# A minibinder for a streptococcal GNAT acetyltransferase

The target was an acetyltransferase (GNAT) family protein from Streptococcus.

Target sequence: MAITGIEQADILEIDKQVRLRRYDGQHDFSFEWHQDLELVWLIDGDQERYSLDLLNRMYDYLSKNGECYFIEIFEDNQFIPIGDVTLFADDFAIAIGDKRYWKKGIGTKVLQRMIERAREVGLEEIPVEEIYDWNTGPRKLFEKCGFEAVEKTKKGWSYKMIL

Starting binder sequence: NLLLKIYLYYFRLLFKEYAEGMSEEDFYKAVKEMYDEVKNSENRREIFNEAYEEAKKEFEEEYR

Backbone model:
């Protein structure tokens, strides 16, 4: 259990098309997302593709320190992973790696479900350590869902939502 | 910053398994200060990978 004395759920339901599935140790399909320099720039402020070793370290960190879920879309009679979302006690991270699903409202659905999850596990707030100035999509998404800027950072702003 | 958290997490794992005579907090603080100095450099990944591998190598030699 990564956040409180409460066990992570295996599935968080959203609707017939979108669900969140608990990270199960298998992330090879995510490697291709992290070969995209646009994605890496948006999530890390970095210009280097992930090695497999870094990808493995990332998911080990996410799953050991937070509730890590793959974002899945129902397509062709099966759910397929398109991104991930992680709730920490002191941070929150969301990335849609499959660009076919950008700007389709999925981020909003995921963030709203994770706000509900944060309440379920008893958090009083959801902090976001930094949203980069150039990462306007996530900034608009978080603001739309009720997050407010808290403090300027070197490359952006921290955000918080009071639950 | 995700990269910072990943590297600090792995340095904490190395410390949890290895160090005598230094508190986990002192080790974490030292690593965080180093990261804060270089986090905006273009080669920060290389710097942290080298630091992690050096720490890991020293641990493996001590365990022998």
């Amino acid at each position: 259990m990564a956040i409180t004395g409460i066990e992570q759920a295996d599935i968080l339901e959203i609707d017939k098309q979108v669900r969140l599935r608990r990270y199960d140790g298998q992330h090879d399909f995510s490697f291709e997302w992290h070969q995209d320099l646009e994605l890496v720039w948006l999530i890390d402020g970095d210009q280097e593709r992930y090695s497999l070793d870094l990808l493995n370290r990332m998911y080990d960190y996410l799953s050991k320190n937070g509730e890590c879920y793959f974002i899945e879309i129902f397509e062709d009679n099966q759910f397929i992973p398109i991104g991930d979302v992680t709730l920490f006690a002191d941070d929150f991270a969301i990335a849609i790696g499959d660009k076919r699903y950008w700007k389709k409202g999925i981020g909003t659905k995921v963030l709203q479900r994770m706000i509900e999850r944060a309440r379920e596990v008893g958090l009083e707030e959801i902090p976001v350590e930094e949203i980069y100035d150039w990462n306007t999509g996530p900034r608009k998404l978080f603001e739309k869902c009720g997050f407010e800027a808290v403090e300027k950072t070197k490359k952006g702003w921290s955000y918080k939502m009071i639950l | 910053n995700l990269l910072l958290k990943i590297y600090l997490y792995y340095f904490r794992l190395l410390f949890k398994e290895y160090a005598e005579g230094m508190s986990e907090e002192d080790f974490y603080k030292a690593v965080k200060e180093m990261y804060d100095e270089v986090k905006n450099s273009e080669n920060r990944r290389e710097i942290f990978n080298e630091a992690y591998e050096e720490a890991k190598k020293e641990f493996e030699e001590e365990y022998r």

All structures and binding effects described here were computed, and none was measured.

## The binder's helices and loops

The first candidate, N40K, ranked worse than its parent, the starting design. The swap added a positive charge to a binder loop. Neither sequence had a reliable placement on the target, so no contact could explain the difference.

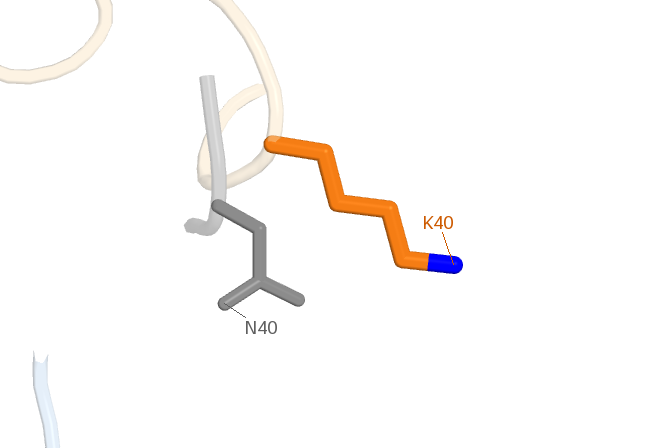
N40K, with the old binder overlaid on the new pose and no target residue near enough to draw; in the close-ups, old side chains are gray, new ones orange and target residues blue. Here and below, any dashes link polar atoms that lie close in one sampled model; only those that persist from model to model count as bonds in the text.

K5F and Y7R in binder helix 1, combined with E53Y in helix 3, also ranked worse. The binding mode stayed uncertain, and the effects of the three swaps could not be separated.

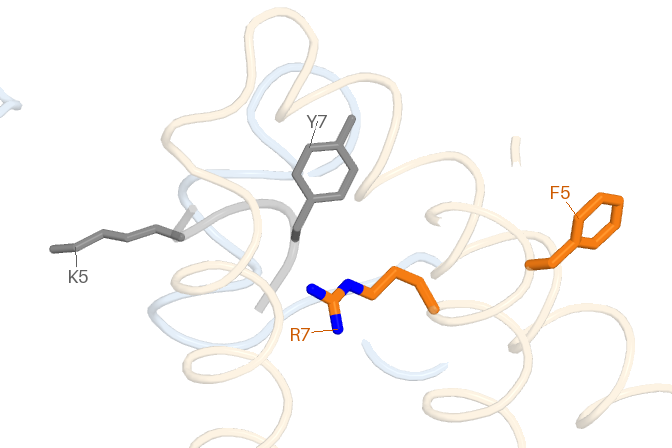
K5F and Y7R, with the old binder overlaid on the new pose and no target residue within range.

With L13A, predicted binding was weaker. Alanine removed most of a hydrophobic side chain from helix 1, but without a dependable model of the complex the cause remained unknown.

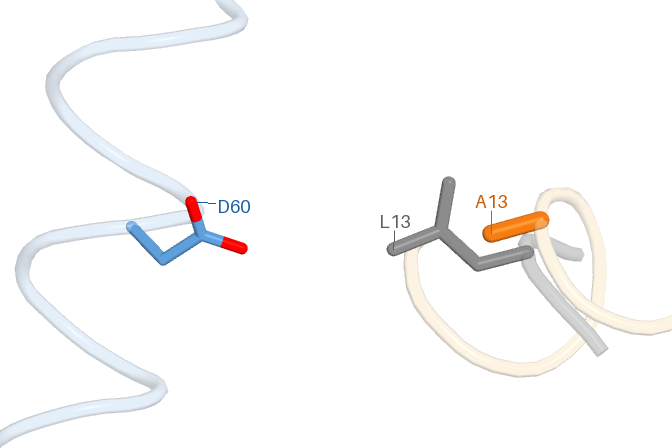
L13A, shown with target D60.

The next candidate joined N1L, I6W and Y52Q, and ranked worse. These swaps in the N-terminal loop, helix 1 and helix 3 again left the binder's placement unresolved. The starting design remained the parent.

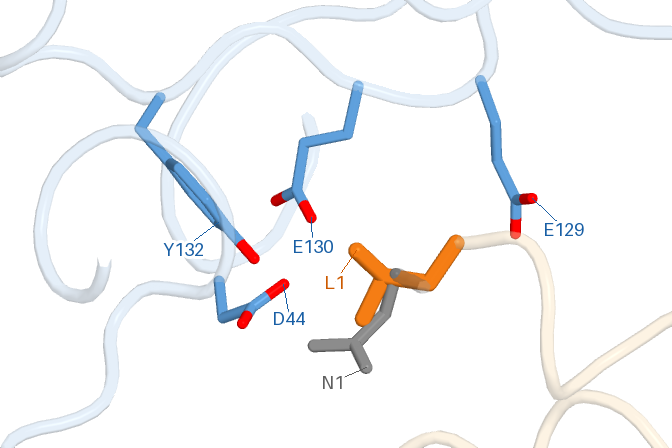
N1L, shown with target D44, E129, E130 and Y132.

## Binder helix 1 and target R57 and Y61

Y10N ranked better and became the parent. The binder now had a credible pose, in which N10 lay against target R57 and formed a hydrogen bond with it. An asparagine carbonyl is a good acceptor for arginine, and the smaller side chain may also have let helix 1 approach more closely than tyrosine did.

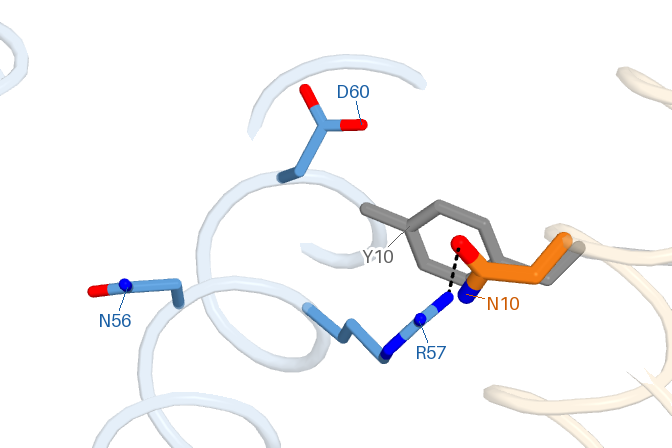
Y10N, shown with target N56, R57 and D60.

K5F, this time alone, made predicted binding much weaker. Binder K5 had rested on target Y61 while forming salt bridges with target D91 and E129, and with phenylalanine the pose was no longer reliable. Lysine probably suited this site because it offered both a hydrocarbon stem for the ring and a positive tip for the acids.

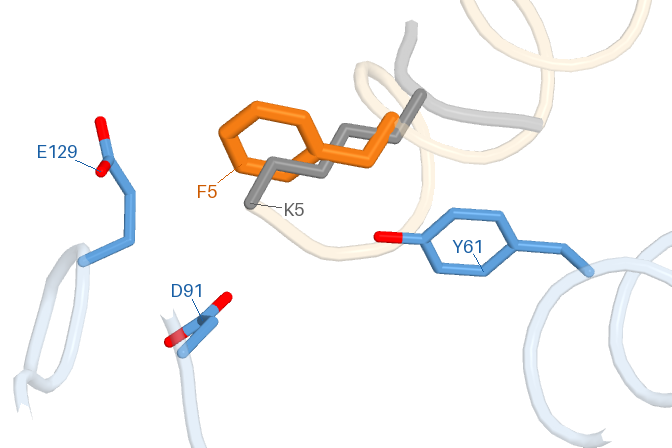
K5F, shown with target Y61, D91 and E129.

## The target's D46–Y50 loop and the adjoining helix

The R44W candidate ranked far worse. In helix 3 of the parent, R44 had leaned on target D46 and paired with its charge. Tryptophan left the binder without a well-defined placement, perhaps because a bulky, largely nonpolar ring made a poor partner for this acidic loop.

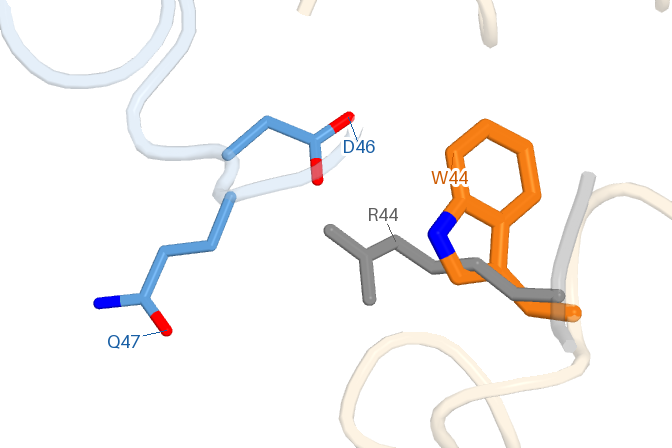
R44W, overlaid on the earlier design's pose, with target D46 and Q47.

Together, Y9F, L13E and E37D left the ranking essentially unchanged and were not kept. Binder F9 lost the tyrosine's hydrogen bond to target D60 but still packed against target D60, Y61, K64 and N65. Binder L13 had only grazed D60, and neither E13 nor either residue at position 37 touched the target consistently. Binder I6 also lost contact with target L54, as did binder R45 with target Y50, at no evident net cost.

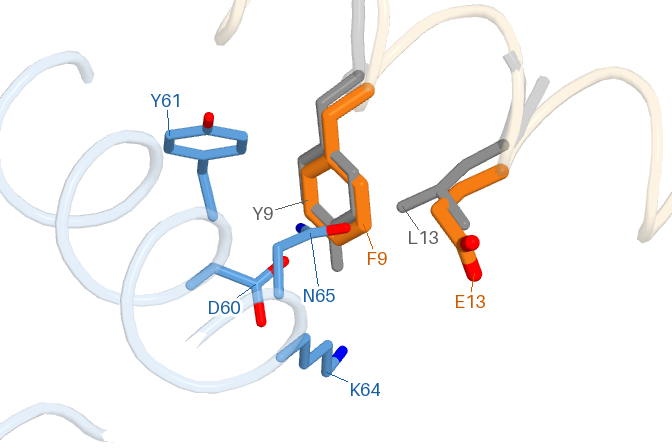
Y9F and L13E, shown with target D60, Y61, K64 and N65.

Predicted binding weakened with R45V. Binder R45 had formed a salt bridge with target D46, donated hydrogen bonds to the backbone of target E48 and R49, and lain against target E48, Y50 and L54. Valine has neither that reach nor those donors, which may explain why the pose became uncertain.

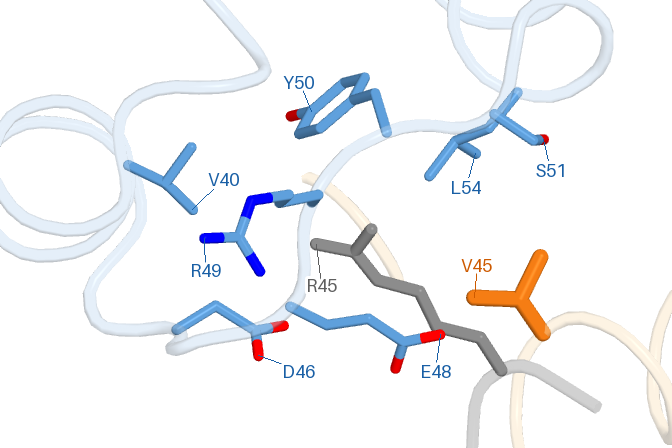
R45V, shown with target V40, D46, E48, R49, Y50, S51 and L54.

R44N ranked better and was carried forward. The salt bridge to target D46 gave way to hydrogen bonds from N44 to target D46 and E48, and the pose shifted. Binder Y7 now met target L54 and R57, and binder M34 also reached R57, while binder R45 lost its salt bridge to D46 and its hold on E48. The gain may therefore have come as much from the new seating as from the asparagine itself.

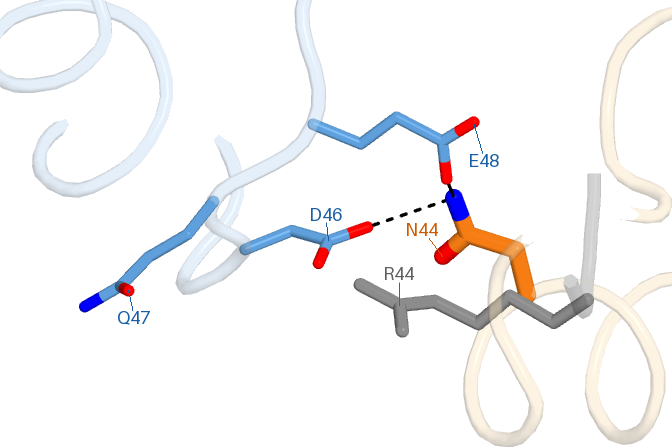
R44N, shown with target D46, Q47 and E48.

## The target helix from D53 to N65

On its own, E37D made no appreciable difference to predicted binding. In the shifted pose, E37 of binder helix 2 packed against target D53 and R57, attracted by the arginine but close to the like charge of the aspartate. The shorter D37 exchanged the R57 salt bridge for a hydrogen bond to target S51 and stayed near D53, while binder Y7 lost contact with R57. The parent was retained.

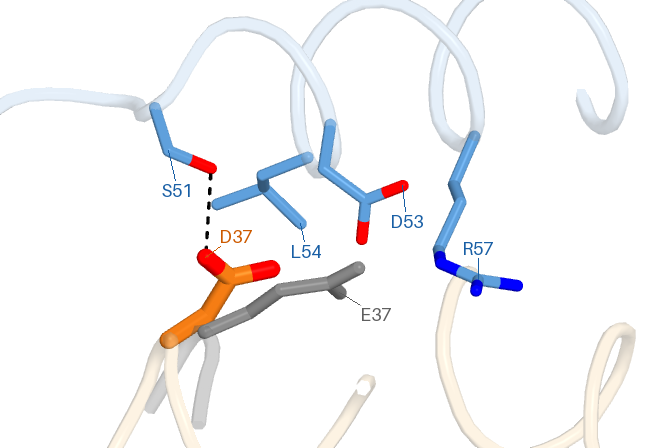
E37D, shown with target S51, D53, L54 and R57.

Y9F alone ranked level with the parent and was not adopted. The ring still lay against target Y61, K64 and N65, although it no longer touched target D60. Binder Y9 made no hydrogen bond in this parent, so its hydroxyl appeared dispensable.

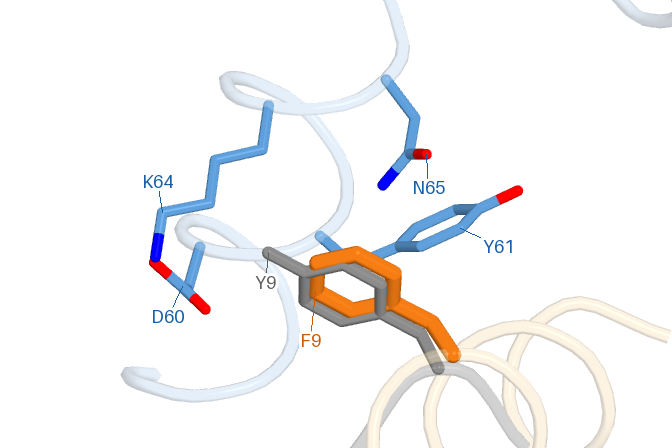
Y9F, shown with target D60, Y61, K64 and N65.

E37Q likewise left predicted binding about the same, and the parent stood. Glutamine removed both the repulsion from target D53 and the salt bridge with target R57, instead forming a hydrogen bond to target S51 and touching target L54. Binder Y7 again came away from R57. Gains and losses seemed to cancel among the polar residues tried here.

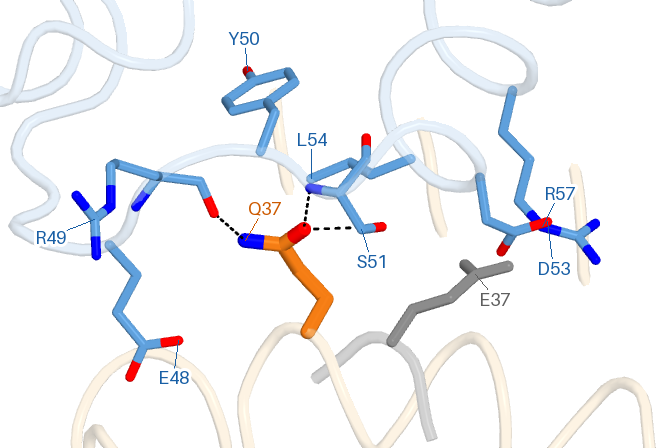
E37Q, shown with target E48, R49, Y50, S51, D53, L54 and R57.

A large drop in rank followed I6W. Binder I6 had nestled among target R57, M58 and Y61, whereas the tryptophan candidate could not be placed with confidence. The indole was probably too large for a site where the helices packed closely.

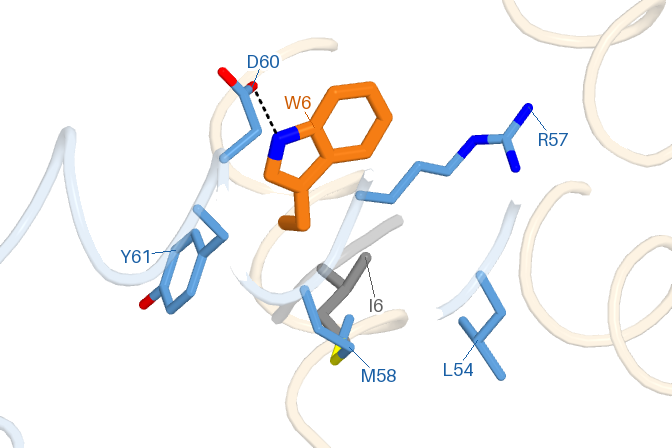
I6W, shown with target L54, R57, M58, D60 and Y61.

For N10E, predicted binding was weaker. Glutamate replaced the hydrogen bond to target R57 with a salt bridge, and binder K5 gained packing against target E129. However, binder Y7 lost target L54 and R57, and binder M34 also lost R57. The new charge pair apparently did not compensate for the packing around it, and the compact, neutral N10 stayed.

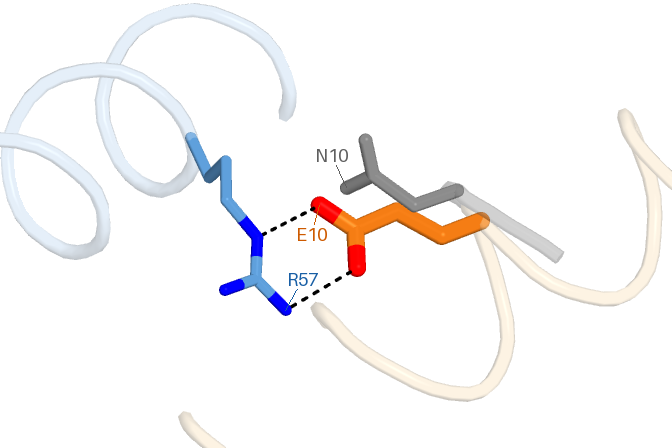
N10E, shown with target R57.

## The binder's N terminus and helix 3

The candidate combining N1S, Y9F and N43Q ranked better and became the parent. Binder S1, like the asparagine before it, only brushed the target, and F9 kept the tyrosine's packing partners. Binder N43 had scarcely reached target D46, but the longer Q43 formed a hydrogen bond to the backbone of target G45. The backbone of binder L2 and L3 also gained hydrogen bonds to target D44. Y9F had been neutral alone, which pointed toward the other swaps or the combination, but no single swap could be credited.

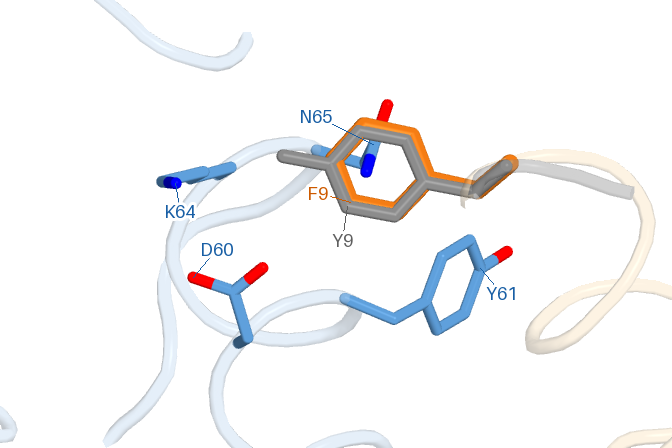
Y9F, shown with target D60, Y61, K64 and N65.

N44R, which restored the starting residue, strengthened predicted binding and was kept. Binder N44 had by then retained only its hydrogen bond to target D46. Arginine formed a salt bridge with D46, packed along target D46 and E48, and bonded to the backbone of target E48 and R49, much as binder R45 once had. This apparently outweighed the loss of the backbone bonds to target D44 and of binder F9's contact with target D60. Since the opposite swap had helped earlier, the preferred residue seemed to depend on the pose and the surrounding sequence.

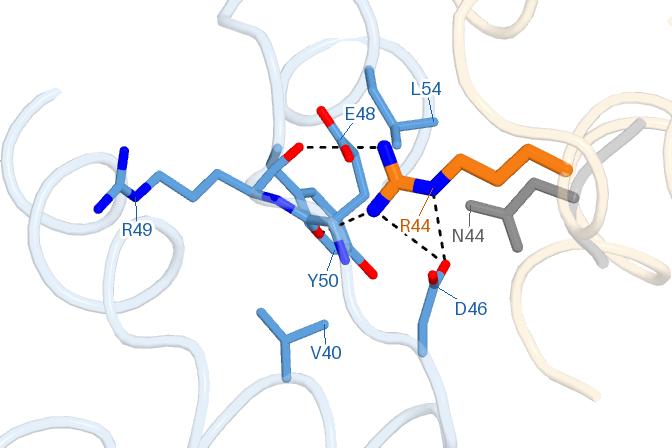
N44R, shown with target V40, D46, E48, R49, Y50 and L54.

L2I ranked about the same as the parent and was set aside. Binder L2 had packed against target M58 and Y61, while isoleucine kept Y61 and touched target D44 in place of M58. Binder K5 lost its salt bridge to target D91 without a clear penalty. The site appeared to accept either aliphatic shape.

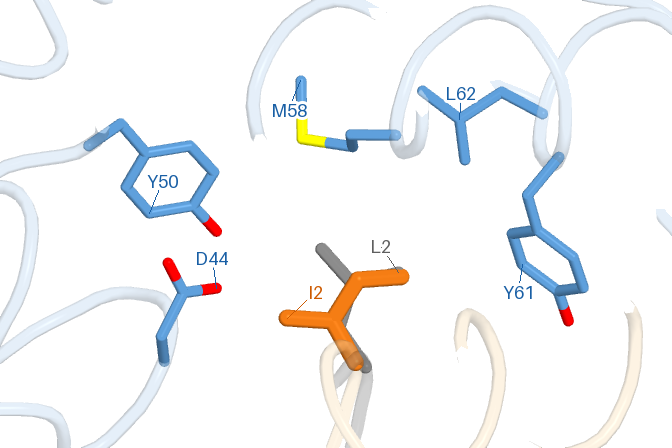
L2I, shown with target D44, Y50, M58, Y61 and L62.

With L2Y, F9M and R44Q together, predicted binding was far weaker, and no trustworthy pose remained. The swaps enlarged the binder residue beside target M58 and Y61, removed the ring lying against target Y61, K64 and N65, and took away the charge paired with target D46. Any of these could have contributed.

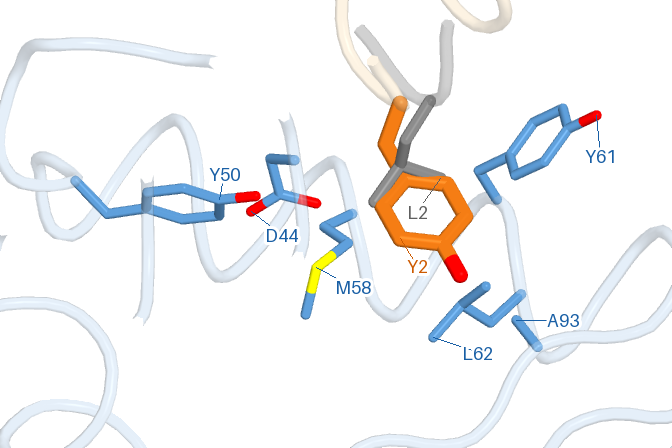
L2Y, shown with target D44, Y50, M58, Y61, L62 and A93.

## The complete interface

The best design was the N44R candidate, which differed from the start by N1S, Y9F, Y10N and N43Q. It ranked far better than the starting design and had a confidently predicted interface.

Final binder sequence: SLLLKIYLFNFRLLFKEYAEGMSEEDFYKAVKEMYDEVKNSEQRREIFNEAYEEAKKEFEEEYR

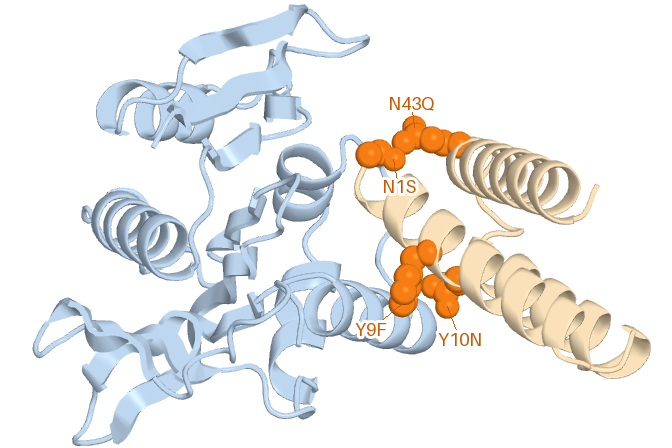
The final complex, with the target in pale blue, the binder in pale orange and side chains that differ from the start as orange spheres.

The predictions favored a binder that laid helix 1 along the target's L54, R57, M58 and Y61. Binder L2, L3, I6 and Y7 supplied that packing, supported by M34 from helix 2. Position 2 accepted leucine or isoleucine, position 6 favored isoleucine over tryptophan, and position 9 took either tyrosine or phenylalanine against target Y61, K64 and N65.

The preferred polar residues were lysine at binder position 5, reaching target D91 and E129, and a small neutral amide at position 10, facing target R57. On helix 3, Q43 bonded to the backbone of target G45, and R44 engaged target D46 and the loop backbone beyond it, although asparagine had ranked better there in an earlier setting. Position 37, between target charges of opposite sign, tolerated glutamate, aspartate or glutamine.

The predictions argued most strongly against bulky aromatics at binder positions 5, 6 and 44. They also disfavored valine at 45 while its arginine held the target loop, and glutamate at 10, where a new salt bridge came at the expense of neighboring packing.